Mutating a nanobody against a bacterial GNAT-domain acetyltransferase

A helical surface rich in arginine, glutamate and glutamine poses an awkward chemical problem. The tips of these side chains are well satisfied by water, so a binder must replace any hydrogen bonds it displaces while finding nonpolar contact along their flexible stems. Such a surface was the site here, on an acetyltransferase (GNAT) domain protein from the Terrabacteria group, and the binder was a nanobody.

Target sequence: MYSIRLATLQDVATIAHQRRQMFTEMGALERAGIPERVILAWLSTQMEQGAYLGWLAQTGSTVVGGAGLLLYDWLPAPDLSTRRGYICNVYVEPEHRRQGLARRLVQGGLEACQERGISIVSLHASEAGRPVYEGLGFQPSPEMQWRAR

Starting nanobody: QVQLVESGGGLVQAGGSLRLSCAASGRTSDIFAVGWFRQAPGKEREIVGAIYWVTEYTYYADSVRGRVTISRDYAQNTVYLQMNSLKPEDTAVYYCAAHTTVNGRPIPGEDAYDYWGQGTQVTVSS

Here is the predicted structure of the unmutated complex.
């Protein structure tokens, strides 16, 4: 019924759409309002550099969801790894929810991290996504955020 | 709770091929990866290869490089080990094992496998 595949550069518009829909549903209108051309350029660059990996969920040839993984340098972890992962852009079209797709998409990102020896993966959890992430073993952290005005 | 059952073992002549199956049941949604291991008489158990469940990334031990292929059927919760160009030194009990999210850690490696099958004998005659 559903399949998961790696995103390519031909999918950047789809990823941008999913990101916009995700933020619109969350009420994050400032982020949803970022010009599409900016998002497309950024995604293309990050994907070409291997810093952004994406997965898409499909039924037949129709894409119905996706998730992204950012890979970035960080201070060495106790296992001496120097990269971390950040899960982002998790979105499933409303008609296809409650089929386990978000879990499968995020698991794909975790598998990619595991394959690369990356042992720390973070995300920002919406209330709707929290049960999925907790089921995959994510736990709250004391990280705090300061925002410039 | 994941249960794993291997099948497809048997006697085969050197140079032949054999396909093993590992059927998973129970909480299969917890599976991150499935590994194939083998233990020859008098030897330590060793990894043959592994496959990640969603991405299908595969790893193969050097001792079997180029002769084995691991694949999976997500809908059937089954992983396959295709072995070609079999040699007498491939004679062993072959086990499948699952790395799961039960521990909350996406850890690769042989000691991370939580659930094991009963094993299936492969005997390669010269």
């Amino acid at each position: 019924m559903y399949s998961i595949r790696l995103a390519t550069l031909q999918d950047v518009a789809t990823i941008a759409h999913q990101r916009r829909q995700m933020f619109t549903e969350m009420g994050a209108l400032e982020r949803a309002g970022i010009p599409e051309r900016v998002i497309l350029a950024w995604l293309s660059t990050q994907m070409e550099q291997g810093a952004y990996l994406g997965w898409l969920a499909q039924t037949g040839s129709t894409v119905v969801g996706g998730a992204g993984l950012l890979l970035y340098d960080w201070l060495p972890a106790p296992d001496l790894s120097t990269r971390r992962g950040y899960i982002c852009n998790v979105y499933v079209e409303p008609e296809h929810r409650r089929q386990g797709l978000a879990r499968r998409l995020v698991q794909g990102g975790l598998e990619a991290c595991q394959e690369r020896g990356i042992s720390i993966v973070s995300l920002h959890a919406s209330e709707a996504g929290r049960p999925v992430y907790e089921g995959l073993g994510f736990q709250p952290s004391p990280e705090m955020q300061w925002r410039a005005r | 709770q994941v249960q794993l059952v291997e099948s497809g073992g048997g006697l085969v002549q050197a140079g032949g091929s054999l396909r093993l199956s590992c059927a998973a049941s129970g909480r299969t949604s917890d599976i991150f990866a499935v590994g194939w291991f083998r233990q020859a008489p008098g030897k330590e158990r060793e990894i043959v290869g592994a496959i990640y469940w969603v991405t299908e990334y595969t790893y193969y031990a050097d001792s079997v490089r180029g002769r084995v292929t691991i694949s999976r059927d997500y809908a059937q919760n089954t992983v396959y080990l295709q072995m070609n160009s079999l040699k007498p030194e491939d004679t062993a009990v072959y086990y499948c094992a699952a790395h799961t999210t039960v521990n909350g850690r996406p850890i690769p490696g042989e000691d991370a496998y939580d659930y094991w099958g009963q094993g299936t004998q492969v005997t390669v005659s010269s």

All structures, and the effect of every mutation, were computed rather than measured. Residues are numbered sequentially along each chain, not by an antibody scheme, and mutations always refer to the nanobody.

In the starting model, CDR1 residues S29 to F32 met target R103, Q107 and L110. CDR2 residues Y52 to T55, with Y57, gathered around target E111 and reached from I4 and W55 to E115. Framework Y74 touched target R104, and H99 in CDR3 hydrogen-bonded to target Q114. This design served as the first lead, and each candidate was built on the current lead and compared with it.

1. F32L+Y52W+I107L was predicted to be severely damaging. F32 had rested on target Q107 and L110, and Y52 on target E111, Q114 and E115, while the nanobody's I107 had no stable contact. The candidate could not be placed reliably on the target. With one ring removed and another enlarged, no single mutation could be blamed.

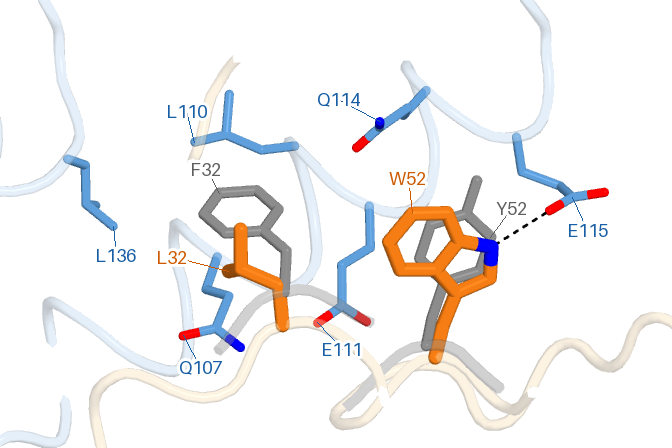
Y52W and F32L beside target Q107, L110, E111, Q114 and E115, with old side chains gray, new ones orange and target residues blue. Only one of the repeated predictions is pictured each time, with dashes for its possible hydrogen bonds; the text follows the consensus of the predictions, so the two can differ.

2. F32R came out far behind in the prediction, with no dependable binding geometry. The mutation exchanged a flat, nonpolar ring for a flexible, charged chain. Covering target L110 and Q107 with arginine would probably cost hydration without reproducing the ring's packing.

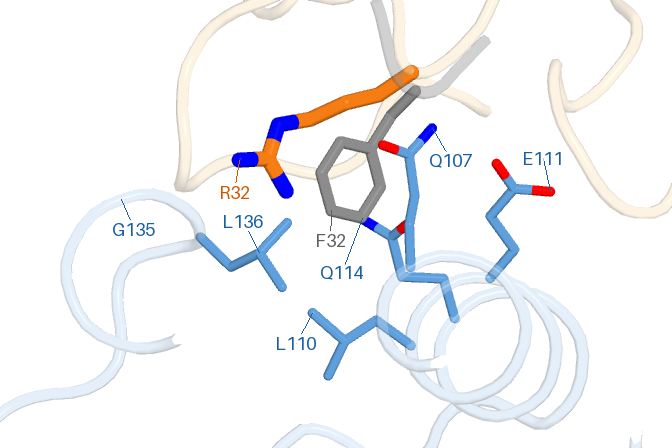
F32R with target Q107, L110, E111 and Q114.

3. Y52M brought a large predicted loss and left the complex uncertain. The CDR2 tyrosine had lain across target E111, Q114 and E115, which follow one face of a helix. Methionine is hydrophobic but narrow and mobile, and probably could not cover those side chains as a rigid ring did.

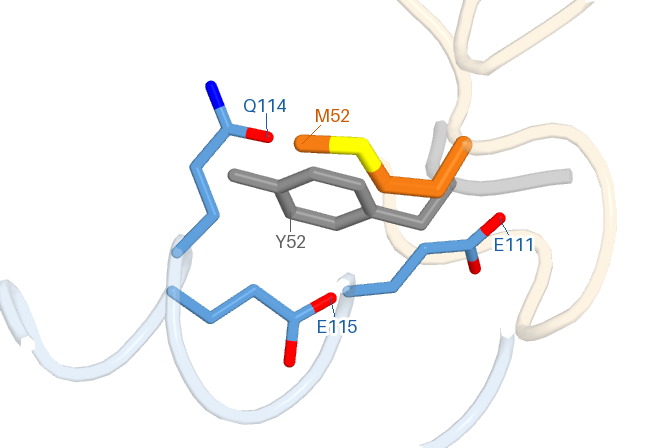
Y52M with target E111, Q114 and E115.

4. With I31L+G109E, predicted affinity increased, and this candidate became the current lead. CDR1 position 31 kept its backbone hydrogen bond to target Q107, and E109 in CDR3, like the glycine before it, had no persistent contact. The differences lay elsewhere: T55 traded packing on target W55 for packing on E111, Y57 reached target A112, and the backbone of nanobody R105 bonded to target Q114. The loops may have settled differently, but neither mutation could be credited alone.

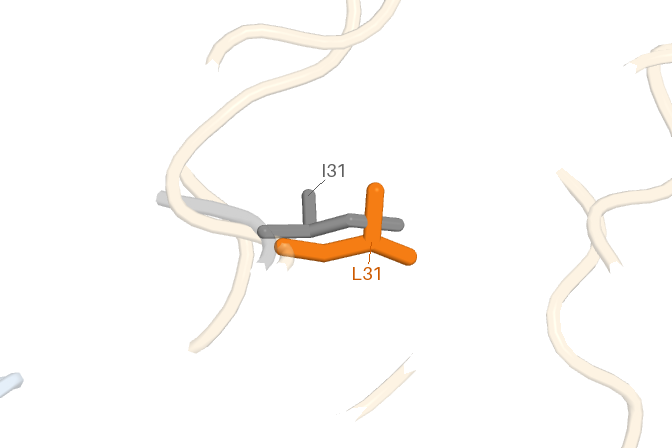
I31L, with no target residue near enough to be drawn.

5. Y52H+V54L+R105L lowered predicted affinity sharply, and no convincing pose emerged. Besides shrinking the ring at 52, it enlarged V54, a CDR2 residue nestled among target I4, Q107, G108 and E111. Leucine might have crowded that spot. The bond from R105 to target Q114 had used the nanobody's backbone, so a new side chain need not have broken it.

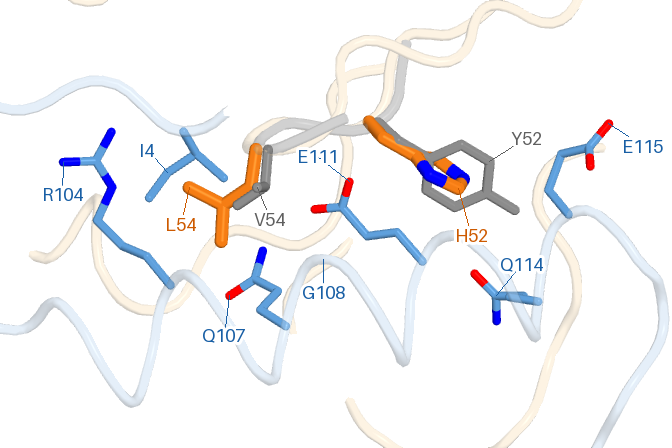
V54L and Y52H, laid onto the earlier design's pose, with target I4, Q107, G108, E111, Q114 and E115.

6. F32L on its own was a large predicted loss. In the current lead, the phenyl ring covered target Q107, L110 and E111; with leucine, the nanobody found no reliable placement. Since leucine is also nonpolar, this suggested that the position needed the ring's breadth and shape as well as its hydrophobicity.

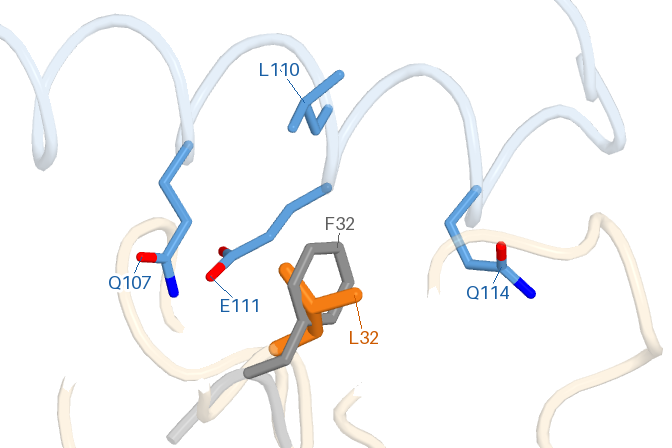
F32L with target Q107, L110, E111 and Q114.

7. H99L was predicted to be tolerated, scarcely differing from the current lead, which was retained. By this stage the CDR3 histidine only grazed target Q114, and leucine made no lasting contact. There was apparently little to lose by removing its polar ring.

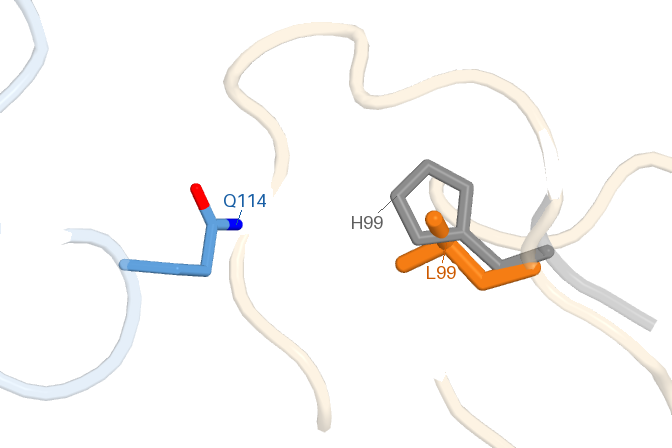
H99L with target Q114.

8. L31I+H99R fell well behind in the prediction. The restored isoleucine kept the backbone bond to target Q107, and arginine only brushed target Q114, as histidine had. T55 returned to target W55, while D30 lost its salt bridge to target R103. Losing that charge pair may have mattered, although either mutation could have caused it.

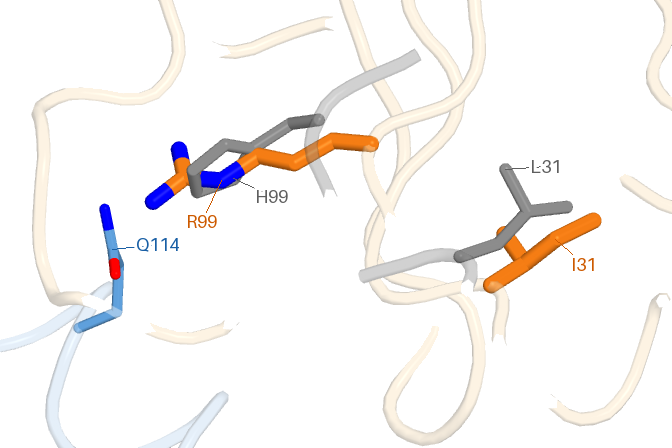
L31I and H99R with target Q114.

9. For E56V+I107V, predicted affinity decreased steeply. CDR2 position 56 had marginal contact with target E111 before and after, and V107 in CDR3 formed a backbone hydrogen bond to target Q114, which isoleucine had only skimmed. These contacts did not explain the loss.

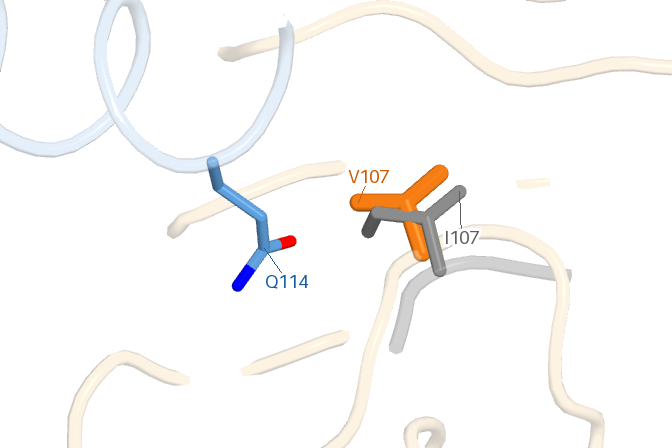
I107V with target Q114.

10. T55A+Y57M+R105N was predicted to be highly damaging, and the docking became unreliable. T55 had packed against target G108 and E111, bonding to E111 through both backbone and hydroxyl. Alanine lacks that hydroxyl, a plausible cost. However, Y57 also gave up its ring over target A112 and E115, and the CDR3 residue bonded to target Q114 changed too.

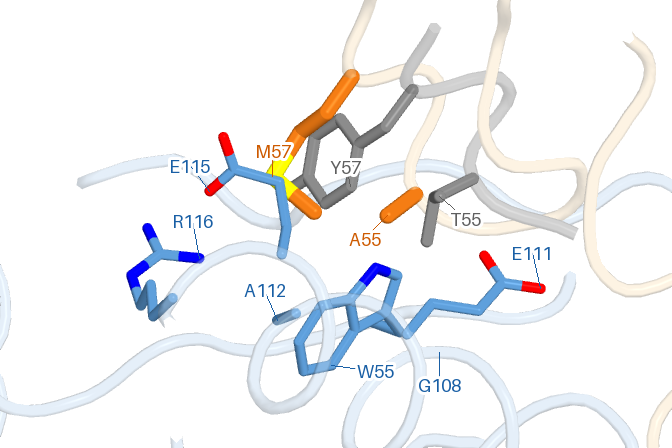
T55A and Y57M with target W55, G108, E111, A112 and E115.

11. Y52R+Y57R+R105K gave a heavy predicted loss. Arginines near target E111 and E115 might look complementary, yet no credible complex was obtained. Exposed salt bridges often repay little of their cost in hydration and flexibility, and these mutations removed both tyrosine rings that had packed on the helix. The lysine's effect could not be separated.

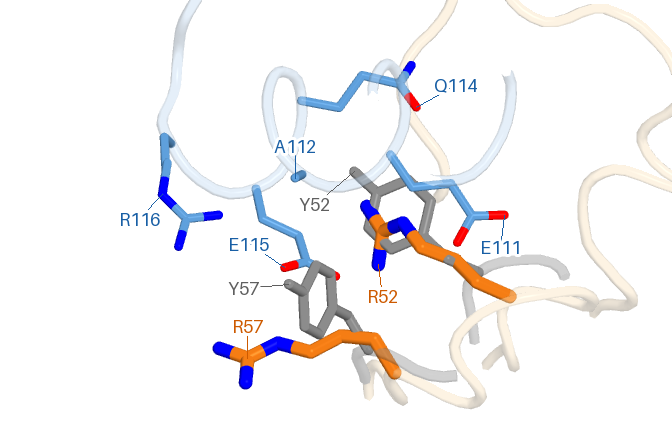
Y52R and Y57R with target E111, A112, Q114, E115 and R116.

12. S29D+F32N+R105N also trailed far behind in the prediction, without a trustworthy pose. S29 in CDR1 had made only glancing contact with target R103, and R105 had reached target Q114 through its backbone. Given the earlier single mutations, replacing F32 with a small polar amide was the likeliest cause.

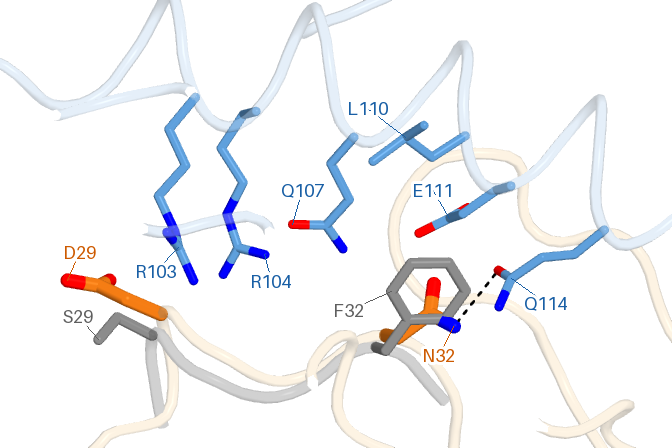
F32N and S29D with target R103, R104, Q107, L110, E111 and Q114.

13. Y57L+H99L+R105K was predicted to be advantageous, and all three mutations were carried into the new lead. L57 still packed on target E115 but no longer on A112, L99 gave up histidine's faint contact with target Q114, and K105 preserved the backbone bond to that glutamine. Position 57 evidently did not need a ring, but the contacts offered no clear source for the gain.

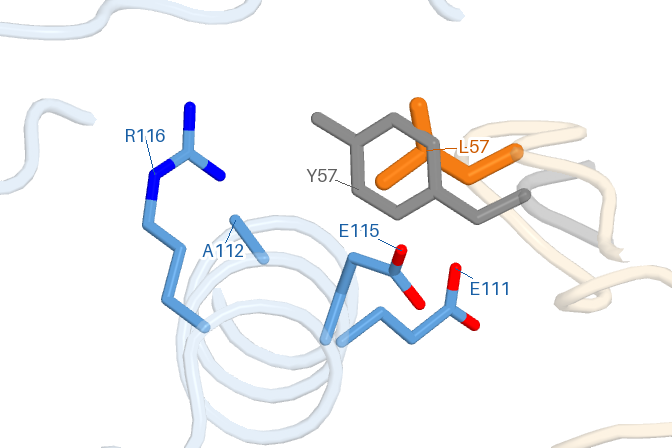
Y57L with target E111, A112, E115 and R116.

14. S29D+F32L caused a large drop in predicted affinity, and the nanobody adopted a different pose. F32 had covered target Q107, L110, E111 and Q114, whereas L32 lay on target E36, R37 and L40. Position 29 left the vicinity of target R103 and made a backbone bond to R37. These new contacts more likely reflected loss of the original anchor than discovery of a useful site.

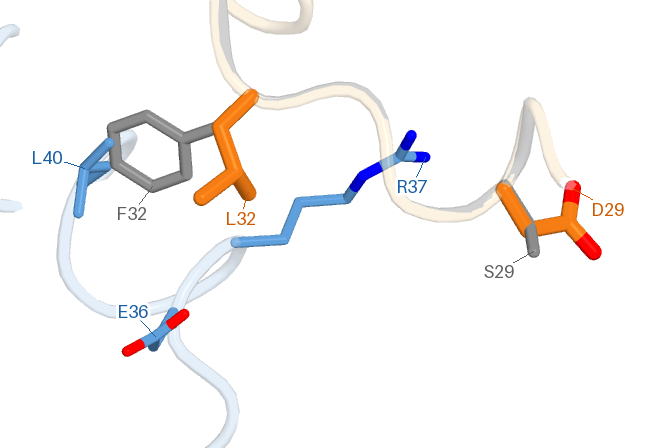
F32L and S29D, with the old binder laid onto the new pose, beside target E36, R37 and L40.

15. S29G+V54D+K105G was predicted to be very damaging and yielded no well-defined complex. V54 had packed among target I4, R104, Q107, G108 and E111, so aspartate would have put a negative charge in a confined space beside a glutamate. The glycines may also have loosened CDR1 near target R103 and CDR3 near target Q114.

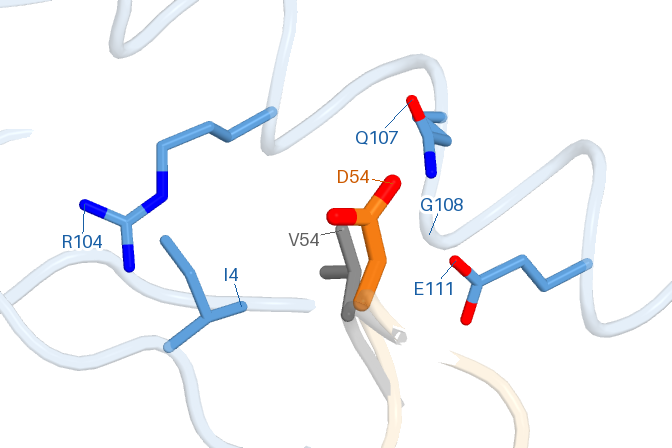
V54D, laid onto the earlier design's pose, with target I4, R104, Q107, G108 and E111.

16. S29T+F32W+K105R came out a long way behind in the prediction. Threonine, like serine, hardly met target R103. Tryptophan retained packing on target Q107, L110 and E111 but not Q114, position 105 lost its bond to that glutamine, and Y52 lost a hydrogen bond to the backbone of target E115. The larger ring may have displaced its neighbors, though it was not tested alone.

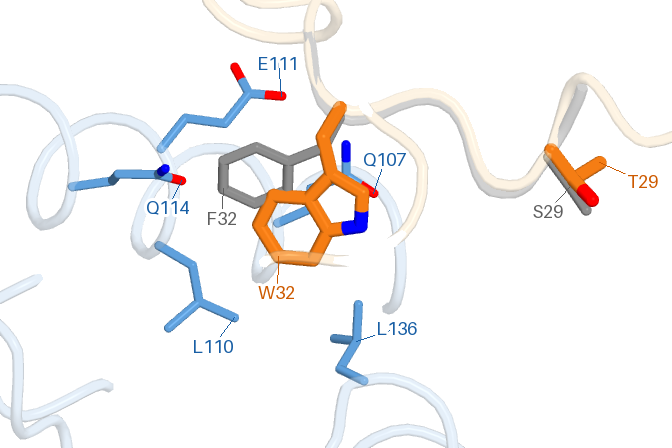
F32W and S29T with target Q107, L110, E111, Q114 and L136.

17. With D30W+L31Q+V54F, the predicted loss was large and the placement doubtful. Tryptophan could not replace D30's salt bridge to target R103, and phenylalanine may have been too bulky for valine's niche over target G108. Glutamine also changed the residue whose backbone bonded to target Q107, so the causes remained entangled.

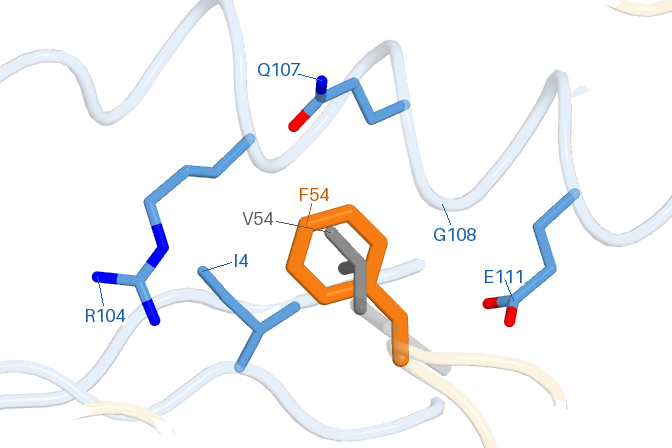
V54F with target I4, R104, Q107, G108 and E111.

18. L57S produced a predicted gain and became the lead. Leucine had merely packed against target E115, whereas serine hydrogen-bonded to it. This single CDR2 mutation suggested that a short hydroxyl side chain suited the carboxylate at the edge of the site better than a nonpolar cover did.

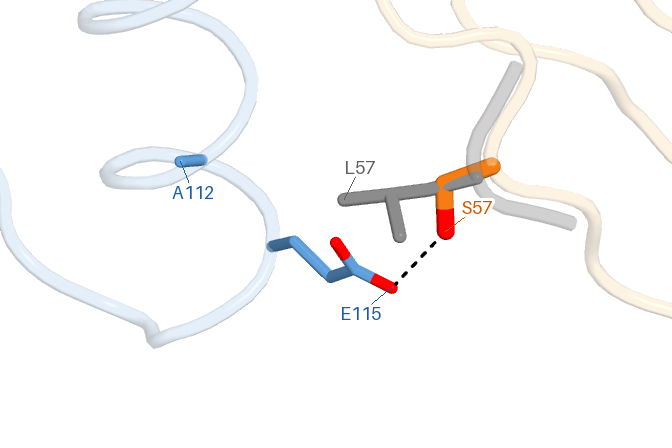
L57S with target A112 and E115.

Candidate 18 was the best design overall, far ahead of the start in the prediction and with a confidently modelled interface. It carried I31L+Y57S+H99L+R105K+G109E.

Final nanobody: QVQLVESGGGLVQAGGSLRLSCAASGRTSDLFAVGWFRQAPGKEREIVGAIYWVTESTYYADSVRGRVTISRDYAQNTVYLQMNSLKPEDTAVYYCAALTTVNGKPIPEEDAYDYWGQGTQVTVSS

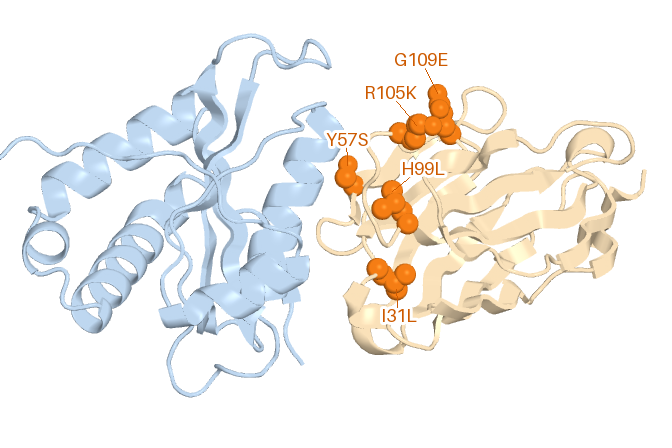
The whole final complex, with the target pale blue, the nanobody pale orange and side chains that differ from the start as orange spheres.

The predictions favored a binder that covered the target helix from Q107 to E115 with two aromatic rings, phenylalanine at nanobody position 32 and tyrosine at 52. Single mutations supported both. Between contacts on target I4 and G108, a compact valine at 54 appeared suitable, although its replacements were only tried in combinations.

Around this core, the favored designs supplied partners for the target's polar groups. The backbones of nanobody residues 53 to 55 and the T55 hydroxyl held target E111, D30 paired with target R103, and Y74 met target R104. Backbone bonds from L31 and K105 reached target Q107 and Q114. Serine was preferred over leucine at 57, facing target E115, while position 99 accepted either histidine or leucine.

The predictions argued against exchanging either central ring for a flexible or charged side chain. More tentatively, they disfavored extra bulk at 32, bulk or charge at 54, and removal of the D30 carboxylate or the T55 hydroxyl.